The target was 8-oxo-dGTP diphosphatase from Flavobacterium lacus.

Target sequence: MLNVTCAIILFQTKILVTQRSESMKLPLKWEFPGGKLEMGESEEACIIREIKEEINLNILPLKKLSNCIHDYGSFQINLIPFVAKHISGEIHLTEHKAYQLLDKKELLSLDWAEADLPIVEEFLKLEL

Starting nanobody, numbered sequentially along the chain: QVQLQESGGGLVQAGGSLRLSCAASGNVSIIKTMGWYRQAPGKEREFVASITSRGYTRYADSVKGRFTISRDNAKNTVYLQMNSLKPEDTAVYYCAVRLKGRIVPLEGGQYWGQGTQVTVSS

This is the structural model for those sequences.
Amino acid sequence: MLNVTCAIILFQTKILVTQRSESMKLPLKWEFPGGKLEMGESEEACIIREIKEEINLNILPLKKLSNCIHDYGSFQINLIPFVAKHISGEIHLTEHKAYQLLDKKELLSLDWAEADLPIVEEFLKLEL
Amino acid sequence: QVQLQESGGGLVQAGGSLRLSCAASGNVSIIKTMGWYRQAPGKEREFVASITSRGYTRYADSVKGRFTISRDNAKNTVYLQMNSLKPEDTAVYYCAVRLKGRIVPLEGGQYWGQGTQVTVSS
Repeated sequence: MLNVTCAIILFQTKILVTQRSESMKLPLKWEFPGGKLEMGESEEACIIREIKEEINLNILPLKKLSNCIHDYGSFQINLIPFVAKHISGEIHLTEHKAYQLLDKKELLSLDWAEADLPIVEEFLKLEL
Repeated sequence: QVQLQESGGGLVQAGGSLRLSCAASGNVSIIKTMGWYRQAPGKEREFVASITSRGYTRYADSVKGRFTISRDNAKNTVYLQMNSLKPEDTAVYYCAVRLKGRIVPLEGGQYWGQGTQVTVSS
């Protein structure tokens, strides 16, 4: 089981989403950005660090959503999602191919990584 | 497949300085961050410092102001300048890299060098 944080990052009413690169597994799928915990790292510290490293943004976690366990066959992933607010920094991608800033109603139009779909659905039900 | 080659450890008196280096080779295009961890006898391995390709740095509180991490992107090499060394800094220092991605077992993984001994005598 891989434990992976991810962030639904809010720019006022828009949501930041990112696209996996051609060289990654699941190429070109859309995902919420994040990564794996380091030794001794809390989930919140992890997502703050990962977003700074990957996108150059400072974020404030606002709310943890439900963990999403997804079975890819040879391994399982446990996504640990946070809704977070953009505090500062400009978007600069270090590993993703592209990003978009979308309204909630646009989210389901993307070609999501399968593990992220339940998180998108939970987020769409939230009143923020 | 990323290979890491560390150097620069040794014996130094308290108050002295050392400079560690770590060169990465192999599939270096998938490296997200480079950095250092350390493990003292009888203790768990702990974070020391890290740096991204854009130069964003992080430091453990215990080393801030004394250690400086830097990176040569053209050589895929990270350096740790350790000043004002204390006996408490005595440990095996491991070069570490974190890979890009979040989803599959090899993505976002952390790879370690063989370690280099730093000994600070009082």

All structures and binding outcomes here were computed, with no affinity measurements behind them.

## Design 1: Three swaps in CDR3

The binder received lysine in place of Gly101, leucine in place of Ile103 and phenylalanine in place of Pro105. Gly101 had made a backbone hydrogen bond to target Glu95, and Ile103 had rested against target Arg20, Leu26, Tyr72 and Ile77. Pro105 had touched target Leu2 and Phe75, with a backbone hydrogen bond to Lys36.

Predicted affinity fell, and the starting design remained the parent. No reliable complex emerged, but replacing both a glycine and a proline may have changed the loop's shape.

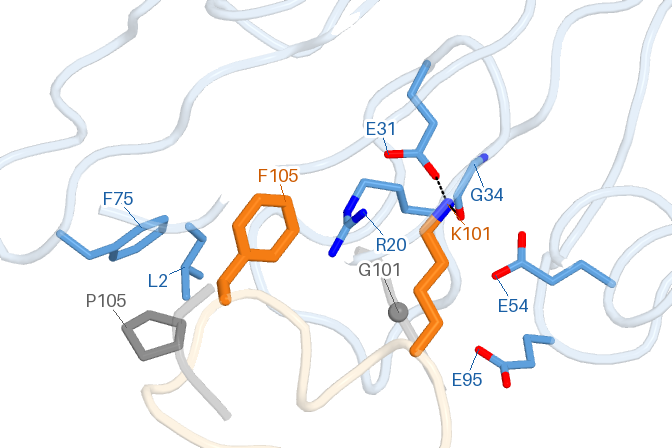
Lysine in place of Gly101 and phenylalanine in place of Pro105, with old side chains gray, new ones orange and target residues, including Leu2, Phe75 and Glu95, blue. Dashes in these pictures mark polar contacts in a single prediction; the description keeps to bonds found in a majority of the models.

## Design 2: An aromatic ring at 103

The only swap was tyrosine in place of Ile103, which had packed against target Arg20, Leu26, Tyr72 and Ile77.

Predicted affinity was essentially unchanged, so the parent stayed. Tyrosine kept those neighbours and added a hydrogen bond to target Tyr72. The site apparently had room for a larger, more polar residue.

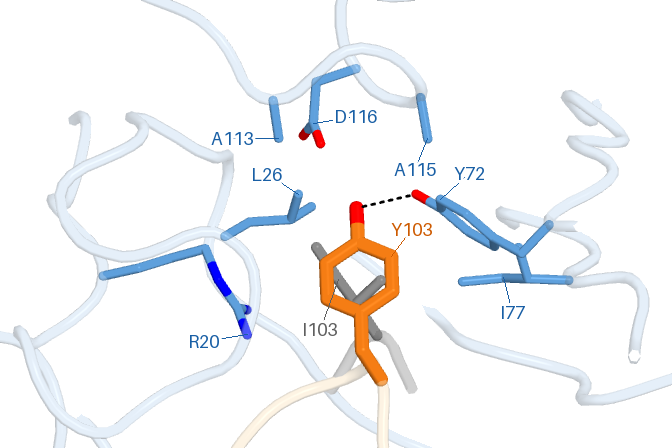
Tyrosine in place of Ile103, among target Arg20, Leu26, Tyr72 and Ile77.

## Design 3: Positions 102 and 104

This design had tyrosine in place of Arg102 and isoleucine in place of Val104. Arg102 had formed salt bridges with target Glu31 and Asp116, hydrogen-bonded to the Phe32 backbone and lain against Val4, Gly34 and Leu79. Val104 had touched target Lys25 and Phe75, with a backbone hydrogen bond to Lys36.

It was a far poorer predicted binder and was dropped. It could not be placed confidently on the target. Losing arginine's charge pairs seemed the likelier cause, though neither swap was tested alone.

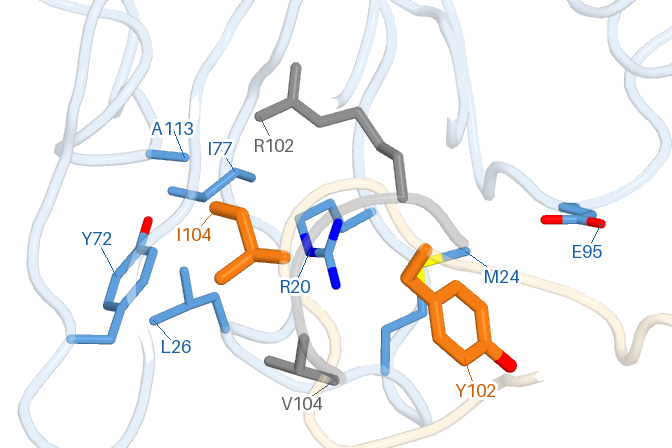
Tyrosine in place of Arg102 and isoleucine in place of Val104, with target Arg20, Leu26 and Tyr72.

## Design 4: Two lysines

Glutamate went in place of Lys32 in CDR1, and alanine in place of Lys100 in CDR3. Lys32 had formed salt bridges with target Glu50, Glu54 and Glu95, while Lys100 had leaned on that same Glu95.

Predicted affinity fell sharply, and the parent was kept. The binding mode was uncertain, but an acid at 32 would probably be repelled by the target's glutamate cluster.

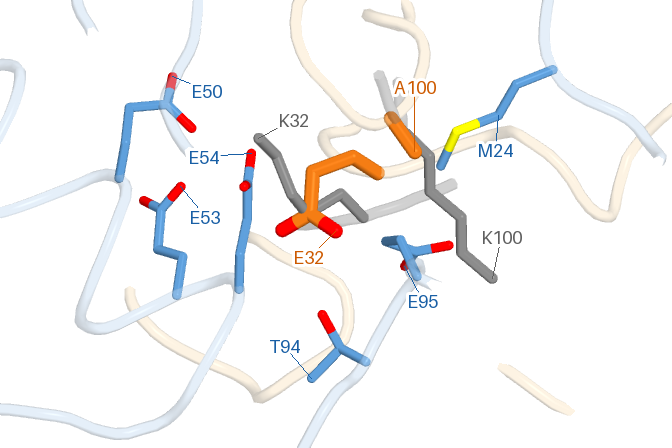
Glutamate in place of Lys32 and alanine in place of Lys100, with target Glu50, Glu54 and Glu95.

## Design 5: Positions 52, 101 and 104

The swaps were aspartate in place of Thr52 in CDR2, isoleucine in place of Gly101 and alanine in place of Val104. On the target, the threonine had touched Glu53, the glycine Glu95, and the valine Lys25, Lys36 and Phe75.

This much poorer predicted binder was discarded. With no dependable structure, repulsion from target Glu53, crowding at 101 and lost packing at 104 all remained possible causes.

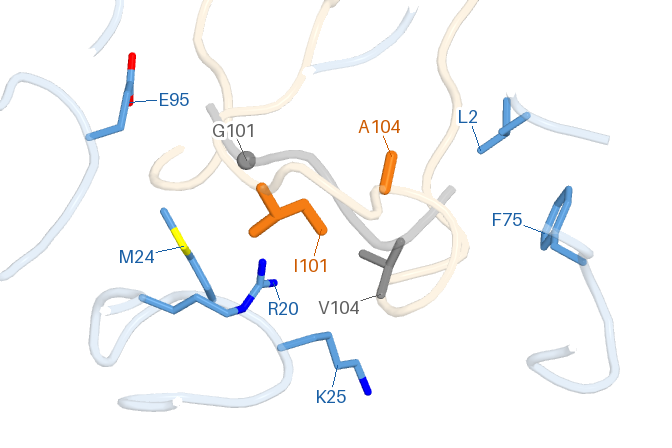
Isoleucine in place of Gly101 and alanine in place of Val104, with target Lys25, Phe75 and Glu95.

## Design 6: Adjacent tyrosines

Tyrosines went in place of Arg102 and Ile103, and aspartate in place of Gly109. Arg102 had paired with target Glu31 and Asp116, Ile103 had sat by target Tyr72 and Ile77, and Gly109 had grazed target Lys36.

Predicted affinity fell, leaving the parent in place. The new contacts could not be trusted. Since tyrosine at 103 had been harmless alone, suspicion rested mainly on the lost arginine, though aspartate may have contributed.

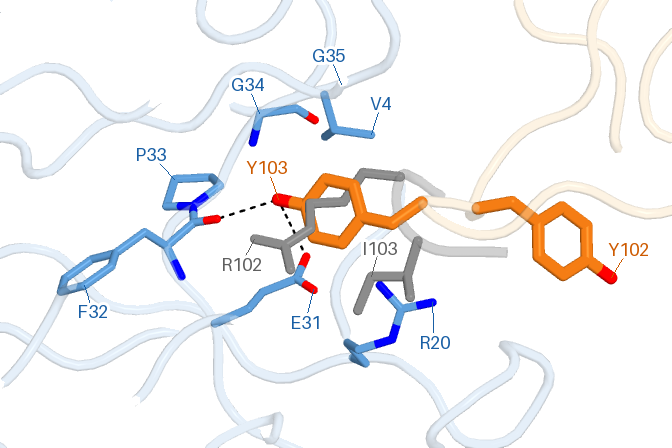
Tyrosines in place of Arg102 and Ile103, with target Val4, Arg20, Glu31 and Phe32.

## Design 7: An acid at 103

Glutamate alone went in place of Ile103, whose target neighbours had been Arg20, Leu26, Tyr72 and Ile77.

The result was a better predicted binder and became the parent. Glutamate formed a salt bridge with target Arg20 and a hydrogen bond to Tyr72, while still packing against Tyr72 and Ile77. These polar contacts apparently outweighed the nearby negative charge of target Glu31.

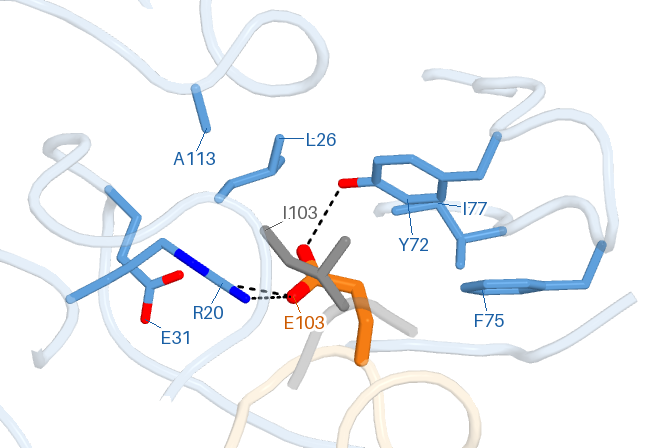
Glutamate in place of Ile103, among target Arg20, Glu31, Tyr72 and Ile77.

## Design 8: Positions 53, 100 and 104

This design carried arginine in place of Ser53, isoleucine in place of Lys100 and threonine in place of Val104. In the parent, Ser53 had no lasting target contact, Lys100 lay against target Glu95, and Val104 only brushed target Leu2.

Predicted affinity rose, and all three swaps were carried forward. Arg53 found no steady partner, and Ile100 still touched target Glu95. Thr104 met target Lys25 and Phe75 and, like binder Glu107, gained a backbone hydrogen bond to target Lys36. Binder Glu103 lost its bridge to target Arg20 and now lay near Leu26 and Asp116. CDR3 may have seated better, but no single swap could be credited.

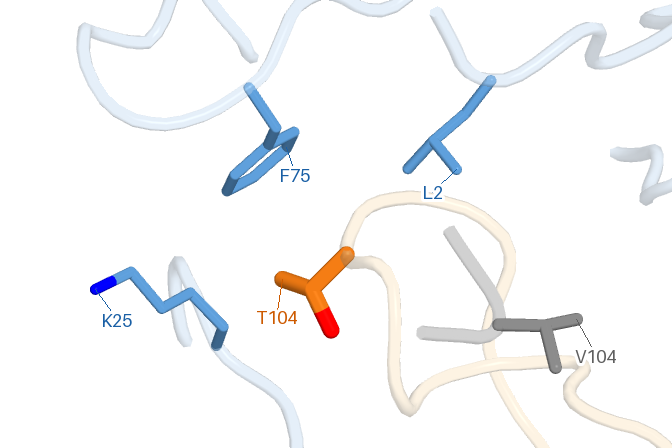
Threonine in place of Val104, with target Leu2, Lys25 and Phe75 and the old binder overlaid on the new pose.

## Design 9: Positions 54 and 56

CDR2 received serine in place of Arg54 and phenylalanine in place of Tyr56. Arg54 had hydrogen-bonded to target His92 and touched Thr94, and Tyr56 had rested on target Lys52.

Predicted affinity held about level, and the parent stayed. Ser54 made no steady contact, while Phe56 still lay on target Lys52. Neither the arginine's contacts nor the tyrosine's hydroxyl appeared essential.

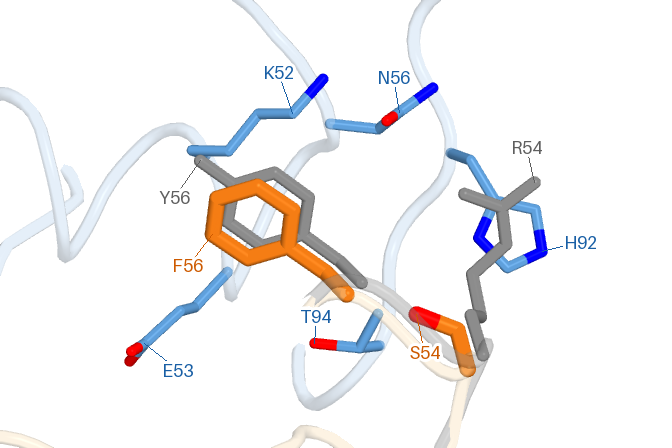
Serine in place of Arg54 and phenylalanine in place of Tyr56, with target Lys52, His92 and Thr94.

## Design 10: Positions 56 and 100

Isoleucine went in place of Tyr56 and proline in place of Ile100. The old residues had packed against target Lys52 and Glu95, respectively.

Predicted affinity fell steeply, so neither swap was kept. Ile56 only skimmed target Lys52 and Glu53, while Pro100 still touched target Glu95. Other contacts shifted, with binder Lys32 gaining a bridge to target Glu53 but losing its packing on Glu54. The missing aromatic ring or proline's constraint on the backbone could explain the fall.

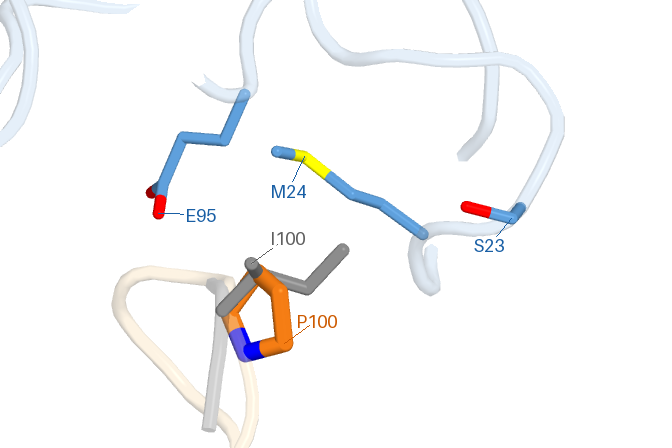
Proline in place of Ile100, with target Ser23, Met24 and Glu95.

## Design 11: Positions 52, 98 and 105

The binder took lysine in place of Thr52 and tyrosines in place of Arg98 and Pro105. Thr52 had touched target Glu53, Arg98 had formed a salt bridge with target Glu38, and Pro105 had sat against target Leu2 and Phe75.

A far poorer predicted binder resulted and was set aside. No convincing complex was found. The lost salt bridge and the added bulk were both plausible causes.

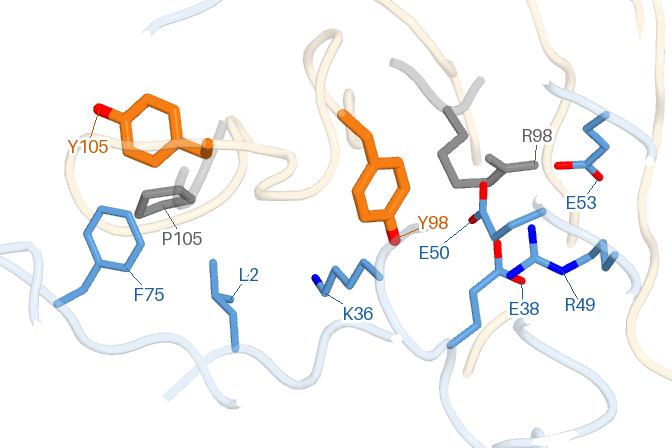
Tyrosines in place of Arg98 and Pro105, with target Leu2, Glu38, Arg49 and Phe75.

## Design 12: Positions 52, 54 and 103

The swaps were isoleucine in place of Thr52, asparagine in place of Arg54 and isoleucine in place of Glu103. On the target, the threonine had touched Glu53, the arginine His92 and Thr94, and the glutamate Leu26, Tyr72 and Ile77.

Predicted affinity fell, and the parent was retained. Ile52 still met target Glu53, though binder Thr33 no longer did, and Asn54 hardly reached the target. Ile103 packed against target Arg20, Tyr72 and Phe75 without glutamate's hydrogen bond to Tyr72. Reversing the swap from design 7 probably explained some of the loss.

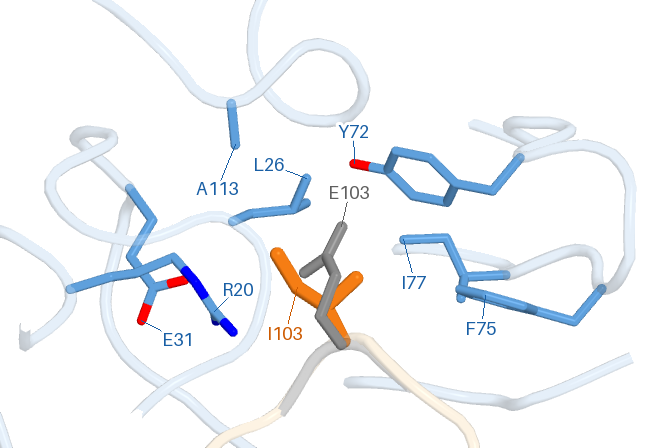
Isoleucine in place of Glu103, among target Arg20, Tyr72 and Phe75.

## Design 13: Polar residues at 101 and 104

Threonine went in place of Gly101 and asparagine in place of Thr104. The old residues had made backbone hydrogen bonds to target Glu95 and Lys36, respectively, and Thr104 had also touched target Lys25 and Phe75.

The design was a much poorer predicted binder and went no further. Like the other designs lacking Gly101, it had no reliable placement, hinting that the loop needed glycine's small size or flexibility. That swap was never isolated, however.

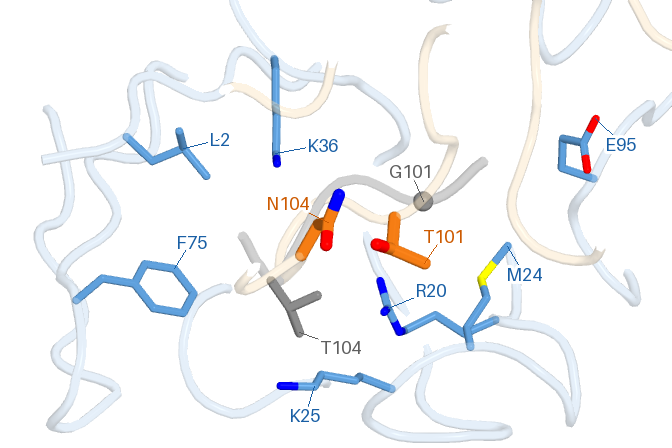
Threonine in place of Gly101 and asparagine in place of Thr104, with target Lys25, Lys36, Phe75 and Glu95.

## Design 14: Positions 58 and 100

This design had lysine in place of Arg58 and serine in place of Ile100. Arg58, in CDR2, had bridged to target Glu38 and Glu53 and lain against Arg49. Ile100 had touched target Glu95.

Predicted affinity fell a long way, and the parent stood. No trustworthy structure showed why. Lysine may have been unable to match arginine's broad, flat charged group, or serine may have been too small at 100.

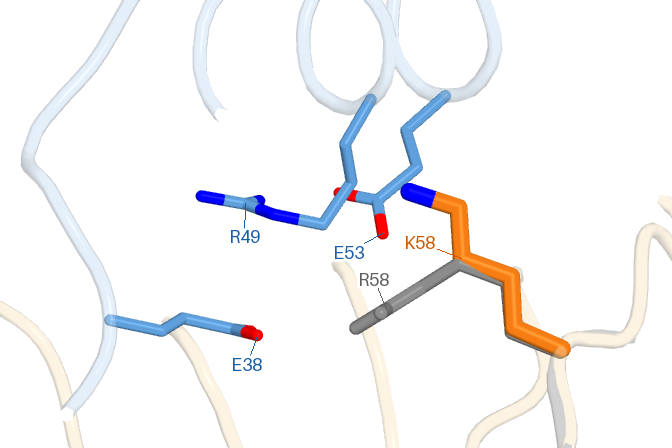
Lysine in place of Arg58, overlaid on the parent's pose, with target Glu38, Arg49 and Glu53.

## Design 15: Positions 50 and 106

Lysine went in place of Ser50 in CDR2, and isoleucine in place of Leu106 in CDR3. Neither old residue had consistently touched the target.

This was a poorer predicted binder and was not kept. Lys50 bridged to target Glu38 and Glu53 but sat near Arg49, and Ile106 grazed target Leu2. Binder Glu103 regained its bridge to target Arg20, while binder Thr33 lost its packing and Arg54 its hydrogen bond. The contacts gave no clear explanation, though another positive charge beside binder Arg58 and Arg98 may have been excessive.

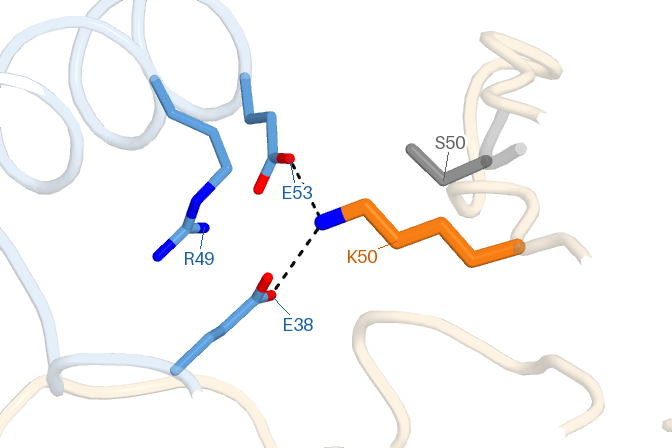
Lysine in place of Ser50, with target Glu38, Arg49 and Glu53.

## Design 16: Positions 32 and 103

The binder received aspartate in place of Lys32 and tyrosine in place of Glu103. Lys32 had paired with target Glu50, Glu54 and Glu95, and Glu103 had hydrogen-bonded to target Tyr72.

Predicted affinity fell heavily, and both swaps were dropped. The complex was too uncertain to read. As in design 4, an acid facing the target's glutamates was the main suspect, probably compounded here by giving up Glu103.

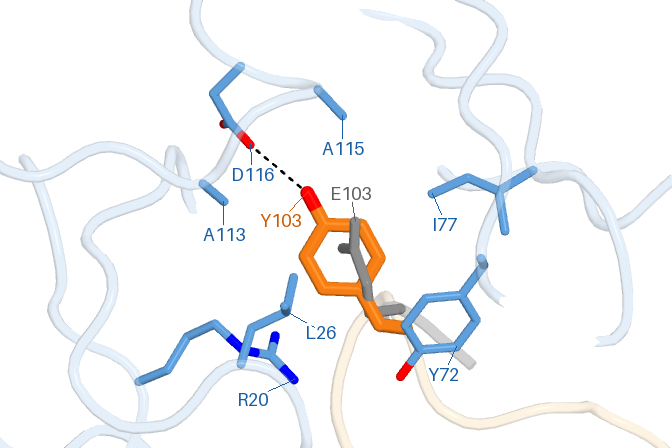
Tyrosine in place of Glu103, with target Arg20, Leu26, Tyr72 and Ile77.

## Design 17: Smaller residues in CDR2

Alanine went in place of Thr52 and asparagine in place of Arg54. Thr52 had rested on target Glu53, and Arg54 on target His92 and Thr94.

This better predicted binder became the parent. Ala52 kept the contact with target Glu53, and Asn54 touched target Thr94 and hydrogen-bonded to the Lys52 backbone. Binder Arg53 gained a hydrogen bond to the target Thr94 backbone, and binder Tyr56 reached target Glu53. Asparagine had made little contact alongside the bulkier Ile52 in design 12, so alanine may have let the loop settle closer.

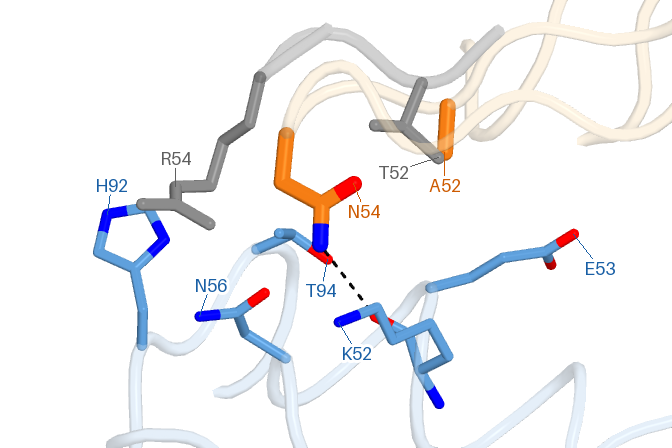
Alanine in place of Thr52 and asparagine in place of Arg54, with target Lys52, Glu53, His92 and Thr94.

## Design 18: Two CDR3 leucines

The swaps were proline in place of Leu99 and valine in place of Leu106. Leu99 had no steady target partner, and Leu106 had only brushed target Lys36.

Predicted affinity rose, and both swaps were kept. Neither new residue added contacts, but binder Gly109 gained a backbone hydrogen bond to target Lys36, and binder Lys32 packed against target Glu95. The benefit was presumably indirect, perhaps through the shape of CDR3.

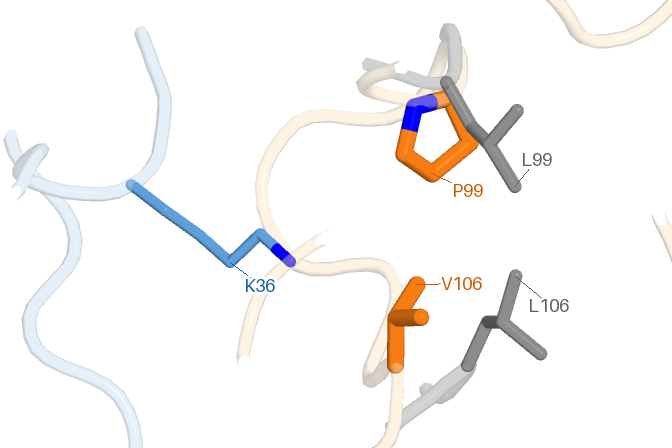
Proline in place of Leu99 and valine in place of Leu106, with target Lys36.

## What the predictions favored

Design 18 was the best overall, and a far better predicted binder than the start. It carried Ala52, Arg53, Asn54, Pro99, Ile100, Glu103, Thr104 and Val106.

Final sequence: QVQLQESGGGLVQAGGSLRLSCAASGNVSIIKTMGWYRQAPGKEREFVASIARNGYTRYADSVKGRFTISRDNAKNTVYLQMNSLKPEDTAVYYCAVRPIGRETPVEGGQYWGQGTQVTVSS

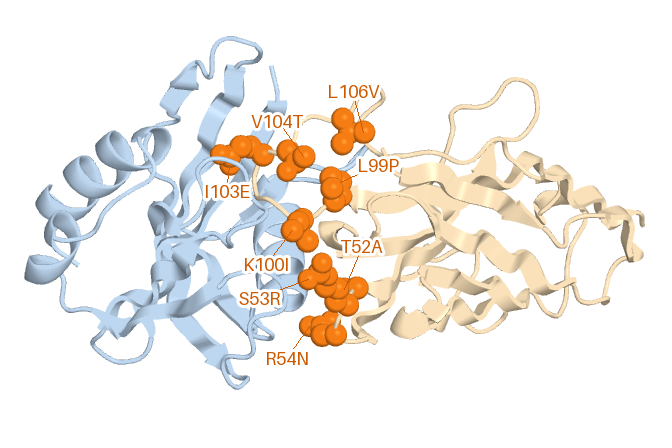
The final complex, with the target pale blue, the binder pale orange and side chains that differ from the start as orange spheres.

The predictions favored positive side chains facing the target's acids. Binder Lys32 paired with target Glu50, Glu54 and Glu95, binder Arg102 with target Glu31 and Asp116, and binder Arg58 and Arg98 with the patch around target Glu38. Every design replacing one of these lost predicted affinity, although each also carried other swaps.

At binder position 103, the predictions preferred glutamate, facing target Arg20 and Tyr72, and this was the only gain traced to a single swap. Combined swaps pointed less firmly to a small residue at 52, hydrogen-bonding side chains at 53 and 54, and an aromatic ring at 56. In CDR3, they supported Gly101 by target Glu95, Pro105 against target Phe75, and backbone hydrogen bonds from binder Thr104 and Gly109 to target Lys36.

On the same computed evidence, the changes to avoid were an acid at 32, tyrosine at 102, any side chain at 101, and extra bulk at 52 or 105.